Editing a minibinder against a Bacillales DUF1722 protein

The target is a DUF1722 domain-containing protein from Bacillales: MRAQLEKRWREEKYAVLFYSQRHYQAIRTYLKNPQANETKLNAIIEEAKQQPLTQGSMQNACAHMWGYFKKYATASESARYKELLLQLTGDAEEMRCFLAQLADKYSVTYLQNSTILQQKSFGKIVDKGYNKNEYD

The starting design is a 74-residue minibinder: DEDDEDDDDDEFDRLFNPAVRAIFYLQRKARRRGGSPAGERLIRYLKRRLVAADLRGAVEIAAEARRLARERYQ

Modelled complex:
């Protein structure tokens, strides 16, 4: 169903962007196809999540999510965002946790439903999933 | 399915985000050359300056980081 495709994409959009802008754009193009199906959408999403994380892809996704808070955030929260953006390492767990807290604080439902910000993804990633080659 | 605020290009995004990218670019080039304590101190200094900077300062820091990457680590 088309509605299921769009719901799946809304939930995974920022996770895909976090890993790969190329896959993010590929999915946007693919979803213009009226024959798009969930099996292929999920395959592209999973391929994106296998890409190595880079500072650039993480920064890009974080900036898109931060846009939801710009008009609400306090000066302290904005300063914290800047600090965390300049400290992106590994899988950016501190930043993702911070953005998830802001999504709850400001009731941003779109981000509350985004899988990249869900707490169970934080508990699975403990500095084992990347090596010391940083593409910062 | 909509991302109507997805591309919110205000002056902060146009000026601050490129400065962040420039500092990380410099950091990556320095580390590919083996890294050094002095190089790491320089990177931390630029990051602290950028957190405190206004948008004019962000532009200047971005330019400095790009110049250093070209001149010191080409």
């Amino acid at each position: 169903m088309r509605a299921q495709l769009e719901k799946r994409w809304r939930e995974e959009k920022y996770a895909v962007l976090f890993y790969s802008q190329r896959h993010y754009q590929a999915i946007r193009t693919y979803l213009k196809n009226p024959q798009a199906n969930e099996t292929k959408l999920n395959a592209i999403i999973e391929e994106a999540k296998q890409q190595p994380l880079t500072q650039g892809s993480m920064q890009n996704a974080c900036a898109h999510m931060w846009g939801y808070f710009k008009k609400y955030a306090t000066a302290s929260e904005s300063a914290r965002y800047k600090e965390l953006l300049l400290q992106l390492t590994g899988d950016a767990e501190e930043m993702r946790c911070f953005l998830a807290q802001l999504a709850d604080k400001y009731s941003v439902t779109y981000l509350q439903n985004s899988t990249i910000l869900q707490q169970k993804s934080f508990g699975k990633i403990v500095d084992k999933g990347y090596n010391k080659n940083e593409y910062d | 399915d909509e991302d109507d605020e997805d591309d919110d290009d205000d002056e902060f995004d146009r000026l601050f985000n490129p400065a962040v990218r420039a500092i990380f670019y410099l950091q990556r080039k320095a580390r590919r050359r083996g890294g050094s304590p002095a190089g790491e101190r320089l990177i931390r200094y630029l990051k602290r300056r950028l957190v405190a900077a206004d948008l004019r300062g962000a532009v200047e820091i971005a330019a400095e980081a790009r110049r250093l990457a070209r001149e010191r680590y080409q």

The site is largely helical. The binder's first two helices lie against a hydrophobic patch at target L85 and L86, bordered by Q55, Q59, K82 and E83. Acidic residues near the binder's N-terminus pair with target K13 and K70. All structures and binding effects here are computed, not measured. Each variant is compared with the parent, the best design so far, and edits always name binder residues.

The D1N substitution is predicted to be neutral for affinity. Although the binder settles a little differently, neither aspartate nor asparagine holds a steady contact from this loop tip, so its charge appears dispensable.

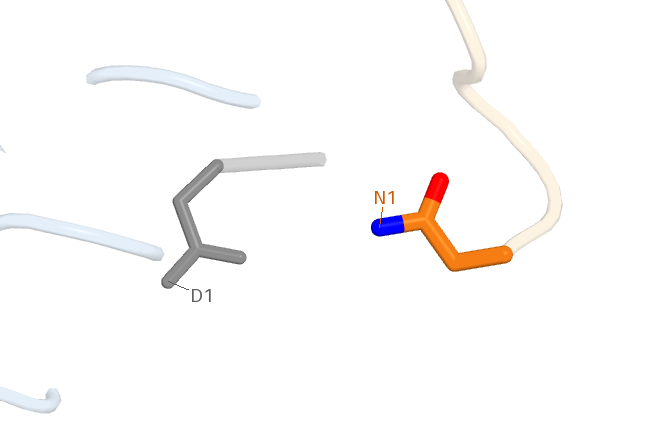
D1N, with the old side chain gray, the new one orange and no target residues, blue elsewhere, close enough to draw. Only one of the repeated predictions is pictured each time, with dashes for its possible hydrogen bonds; the text follows the consensus of the predictions, so the two can differ.

K47R seems to hurt binding in the model. In helix 2, the lysine rests against target L86 and hydrogen-bonds to its backbone. Arginine keeps the charge, but the variant has no reliable placement, suggesting that the broader guanidinium group fits poorly.

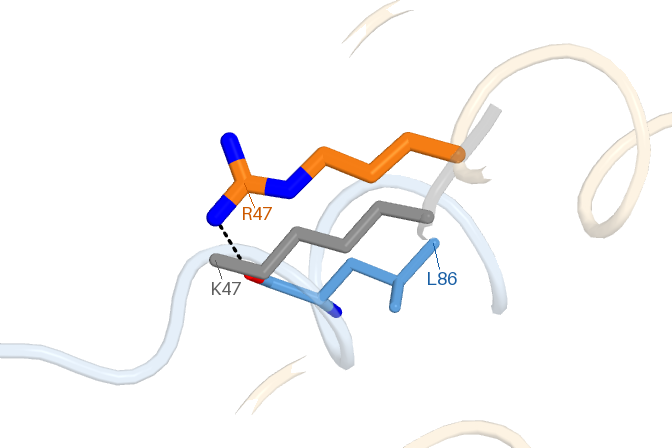
K47R beside target L86.

If we introduce F16N, we see looser predicted binding. The helix 1 phenylalanine covers target K82 and L85, whereas the variant cannot be docked with confidence. A small polar amide probably cannot replace a ring against these hydrocarbon surfaces.

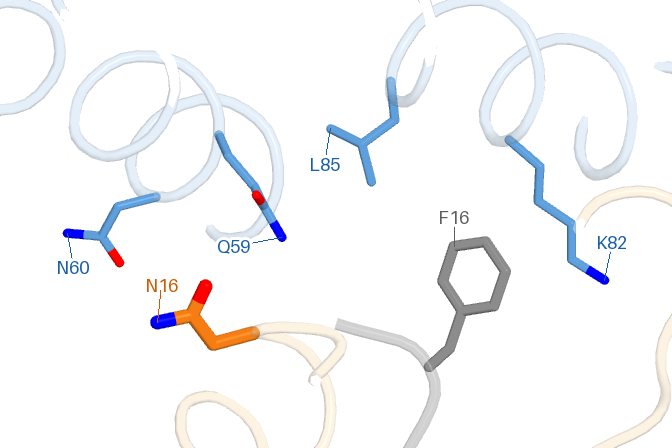
F16N, overlaid on the parent's pose, with target Q59, N60, K82 and L85.

The R21F substitution leaves computed affinity about the same. The helix 1 arginine only grazes target Q59 and N60, while phenylalanine lies against G56 and Q59. The added contact brings no evident gain, and R21 stays.

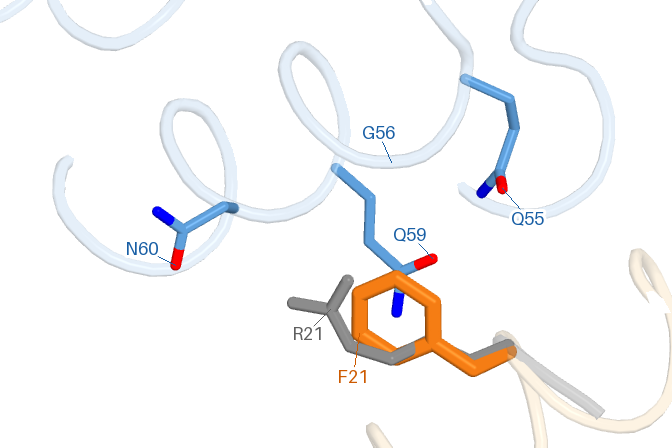
R21F near target Q55, G56, Q59 and N60.

F24W seems to help modelled binding. The helix 1 phenylalanine touches target Q55 and L86; tryptophan touches Q55 and L88 and hydrogen-bonds to the L86 backbone. As the binder repositions, its K47 loses the bond to that backbone and its V20 leaves target Q59. The larger ring and its NH donor plausibly outweigh these losses. This variant becomes the parent.

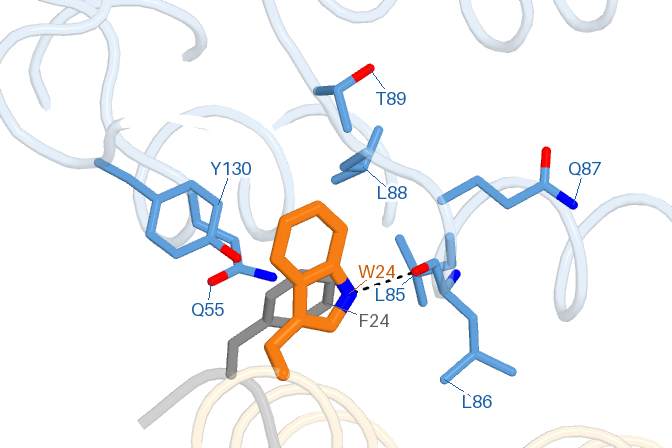
F24W among target Q55, L85, L86, L88 and Y130.

With N17Y, we see much tighter predicted binding. The helix 1 asparagine contacts only target Q59, with a backbone hydrogen bond. Tyrosine reaches Q59, A63, Y81 and L85 and hydrogen-bonds to Y81, apparently filling a recess that suits a ring with a polar tip. The binder readjusts, restoring its K47 bond to the target L86 backbone. The edit is carried forward.

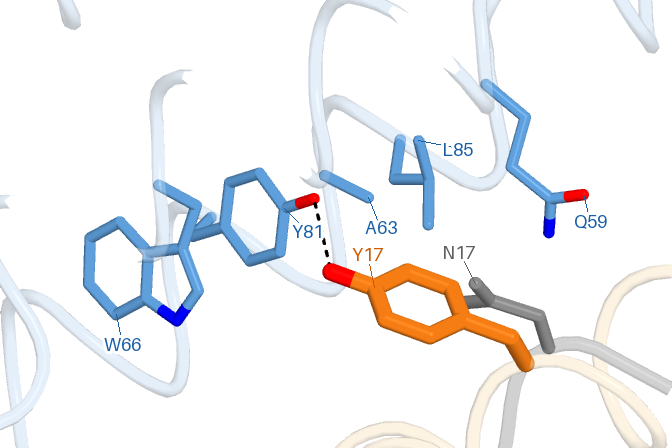
N17Y among target Q59, A63, W66, Y81 and L85.

The R28K substitution is expected to have little effect on affinity. In helix 1, the arginine brushes target Q55 and the lysine brushes Y130, so little is at stake in this parent. The binder moves and its D3 gains a backbone hydrogen bond to target Y68, without clear benefit. The parent is kept.

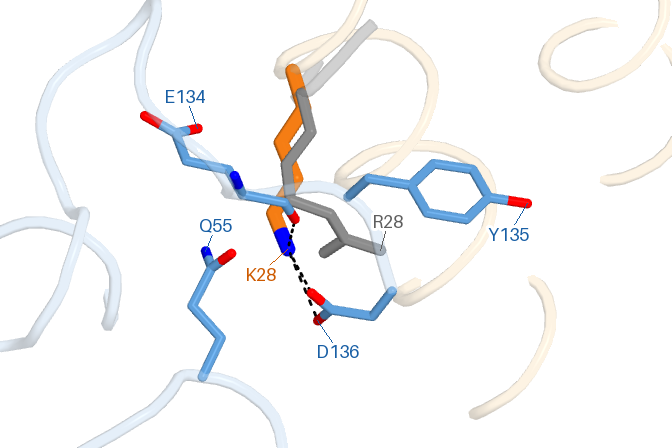
R28K near target Q55, E134, Y135 and D136.

K47M seems to hurt predicted binding severely, leaving no dependable model of the complex. Methionine resembles lysine's hydrocarbon stem but cannot donate the hydrogen bond to the target L86 backbone. Taken with K47R, this suggests that the position needs both a slender chain and a donor at its tip.

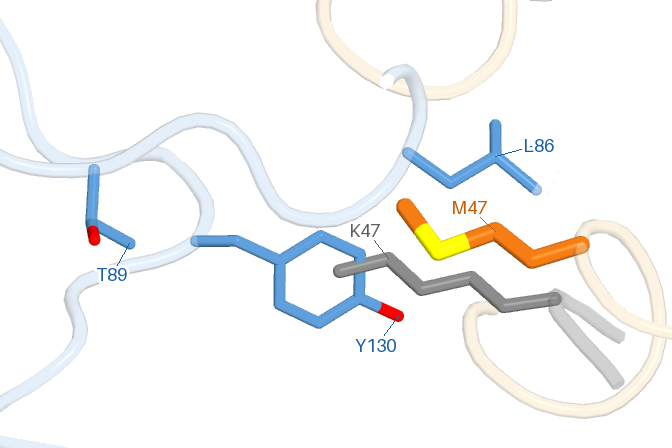
K47M near target L86, T89 and Y130.

Introducing E40D+L50V, both in helix 2, gives looser computed binding and a displaced binder. Position 40 has no lasting contact either way, and valine, like leucine, touches target L86. The contacts do not explain the loss, though both new residues are shorter and less favorable to a helix.

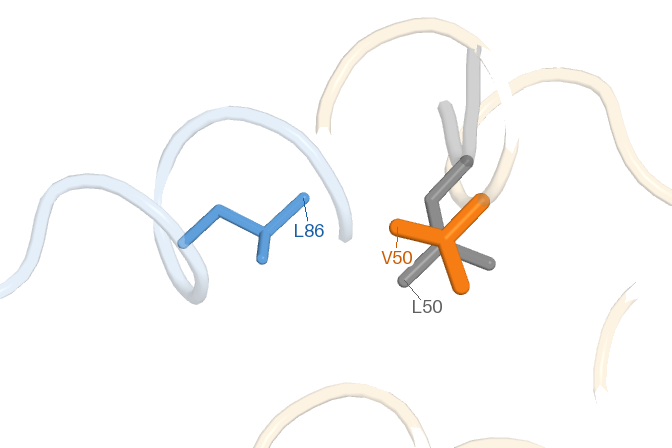
L50V beside target L86.

The W24M+R31L pair sharply reduces predicted affinity. In this parent, W24 lies against target Q55 and Q59, and R31, further along helix 1, against Y130. Methionine touches L86 instead, leucine holds no steady contact, and binder Y17 slips off target Q59 as the complex rearranges. Either edit could be responsible.

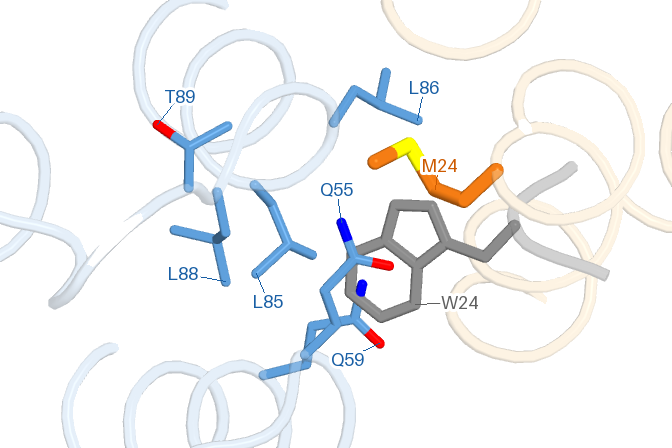
W24M among target Q55, Q59, L85, L86 and L88.

W24E+V51L seems very damaging to modelled binding. The parent's W24 meets target Q55 and Q59, and its V51, in helix 2, nestles against A79, K82 and E83. The variant finds no convincing position. Glutamate puts a charge near the leucine patch and leucine may crowd the valine's space, but their effects cannot be separated.

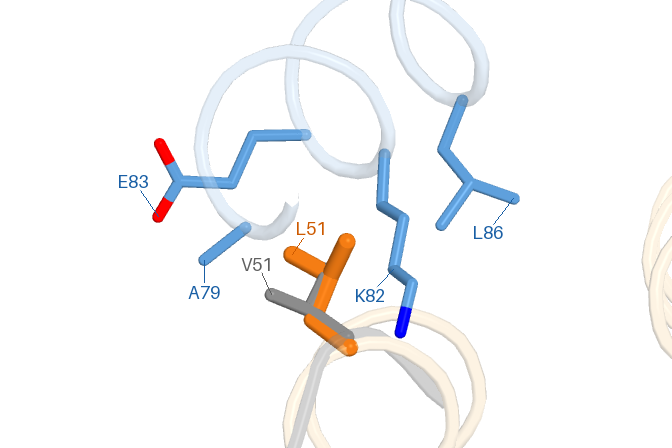
V51L, overlaid on the parent's pose, with target A79, K82, E83 and L86.

If we introduce A53R, predicted binding becomes much looser. Both side chains only skim target K82 from this loop. The binder shifts, its D4 gaining a salt bridge to target K13 while its K47 loses the bond to the L86 backbone. A bulky positive residue near K82 may push the binder out of register.

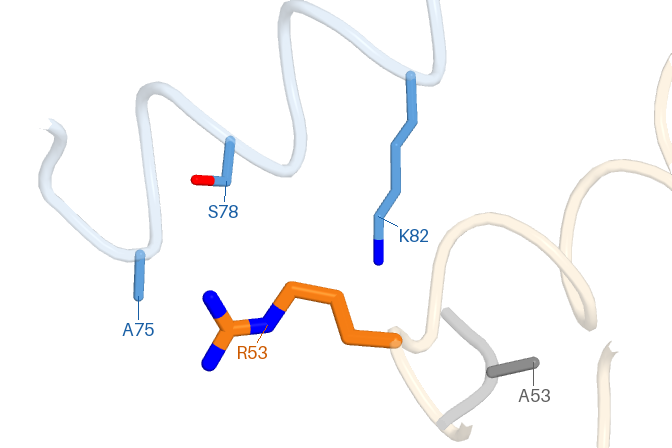
A53R near target A75, S78 and K82.

The E5D+R33A pair enhances computed affinity. In the N-terminal loop, E5 has no stable partner, whereas D5 lies against target R28 and forms a salt bridge with it. Position 33, in helix 1, has no steady contact before or after. The binder reseats, bringing its F12 against target K70. The salt bridge is a plausible cause, but neither edit is tested alone. Both enter the parent.

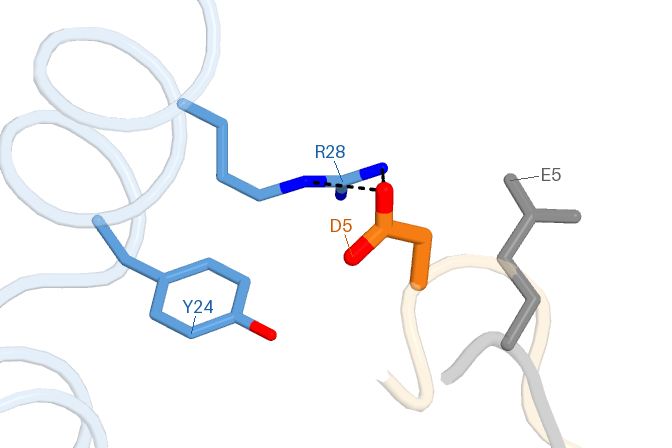
E5D, with the old binder overlaid on the new pose, near target Y24 and R28.

F16H+R21Q seems to hurt predicted binding badly. Histidine keeps the phenylalanine's contact with target K82 but loses L85. Glutamine still touches target Q59, without the hydrogen bond that R21 makes in this parent. Binder D5 gains a hydrogen bond to target Y24, but binder F12 and R28 lose target K70 and D127, respectively. The result echoes F16N, though the edit at 21 may share the cost.

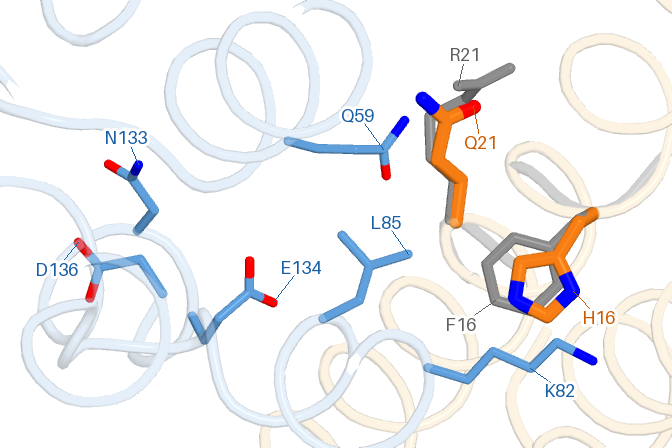
F16H+R21Q with target Q59, K82, L85 and E134.

With Y17L, we see far looser modelled binding and no trustworthy docking. The tyrosine spans target Q59, A63, Y81 and L85 and hydrogen-bonds to Y81. Leucine lacks both its reach and its hydroxyl, so hydrophobicity alone appears insufficient.

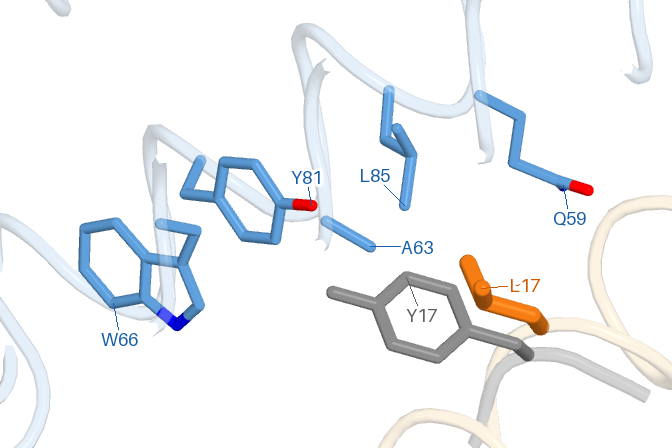
Y17L among target Q59, A63, W66, Y81 and L85.

The R28I substitution reduces predicted affinity. In this parent, binder R28 hydrogen-bonds to target Q55 and leans against D127, while isoleucine touches only G129. Binder F12 also loses target K70, and binder R21 its bond to Q59. Since lysine was tolerated earlier, a long basic side chain probably suits this polar edge.

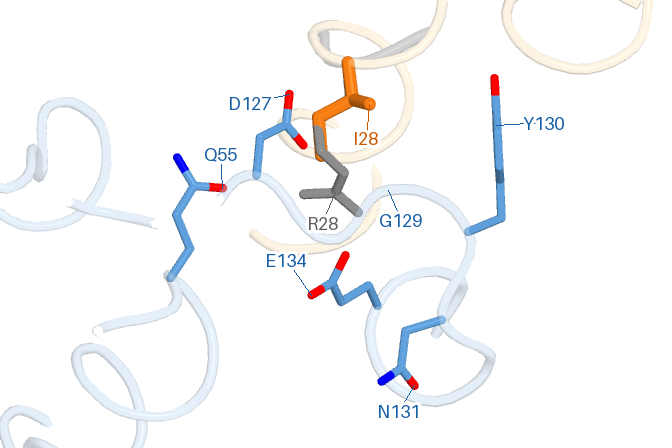
R28I near target Q55, D127, G129 and Y130.

D5G+W24Q seems to weaken computed binding greatly, and the variant's placement is uncertain. Glycine cannot make the salt bridge to target R28. Glutamine can donate a hydrogen bond, as tryptophan does to the target L86 backbone, but lacks the broad ring that covers Q55 and Q59. Either loss may matter.

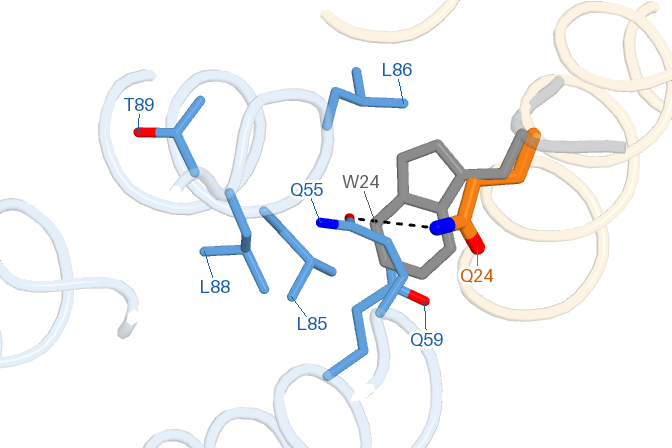
W24Q among target Q55, Q59, L85, L86 and L88.

The best design carries E5D+N17Y+F24W+R33A and is predicted to bind far better than the starting design, with a confidently modelled interface: DEDDDDDDDDEFDRLFYPAVRAIWYLQRKARRAGGSPAGERLIRYLKRRLVAADLRGAVEIAAEARRLARERYQ

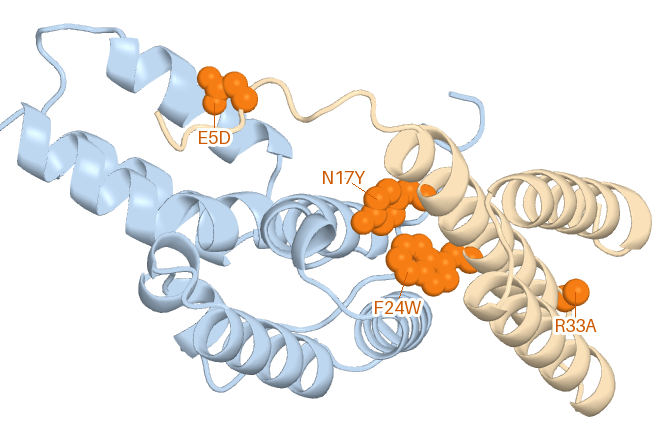
The final complex, with the target pale blue, the binder pale orange and the changed side chains as orange spheres.

The predictions favor aromatic residues along the binder's first helix: phenylalanine at 16 over target K82 and L85, tyrosine at 17 reaching Y81, and tryptophan at 24 beside Q55, Q59 and the L86 backbone. From helix 2, they favor lysine at 47, bonded to that same backbone. Binder V20, L50 and V51 complete the hydrophobic face, though none is tested alone.

Around this core, the modelled interface pairs binder acids with target bases, D5 with R28 and D8, D10 and D13 with K70. It also favors a long basic residue at binder position 28, near target Q55 and D127. The changes to avoid, by these predictions, are smaller or more polar replacements for the core aromatics, arginine or methionine at 47, isoleucine at 28, and arginine at 53 beside target K82.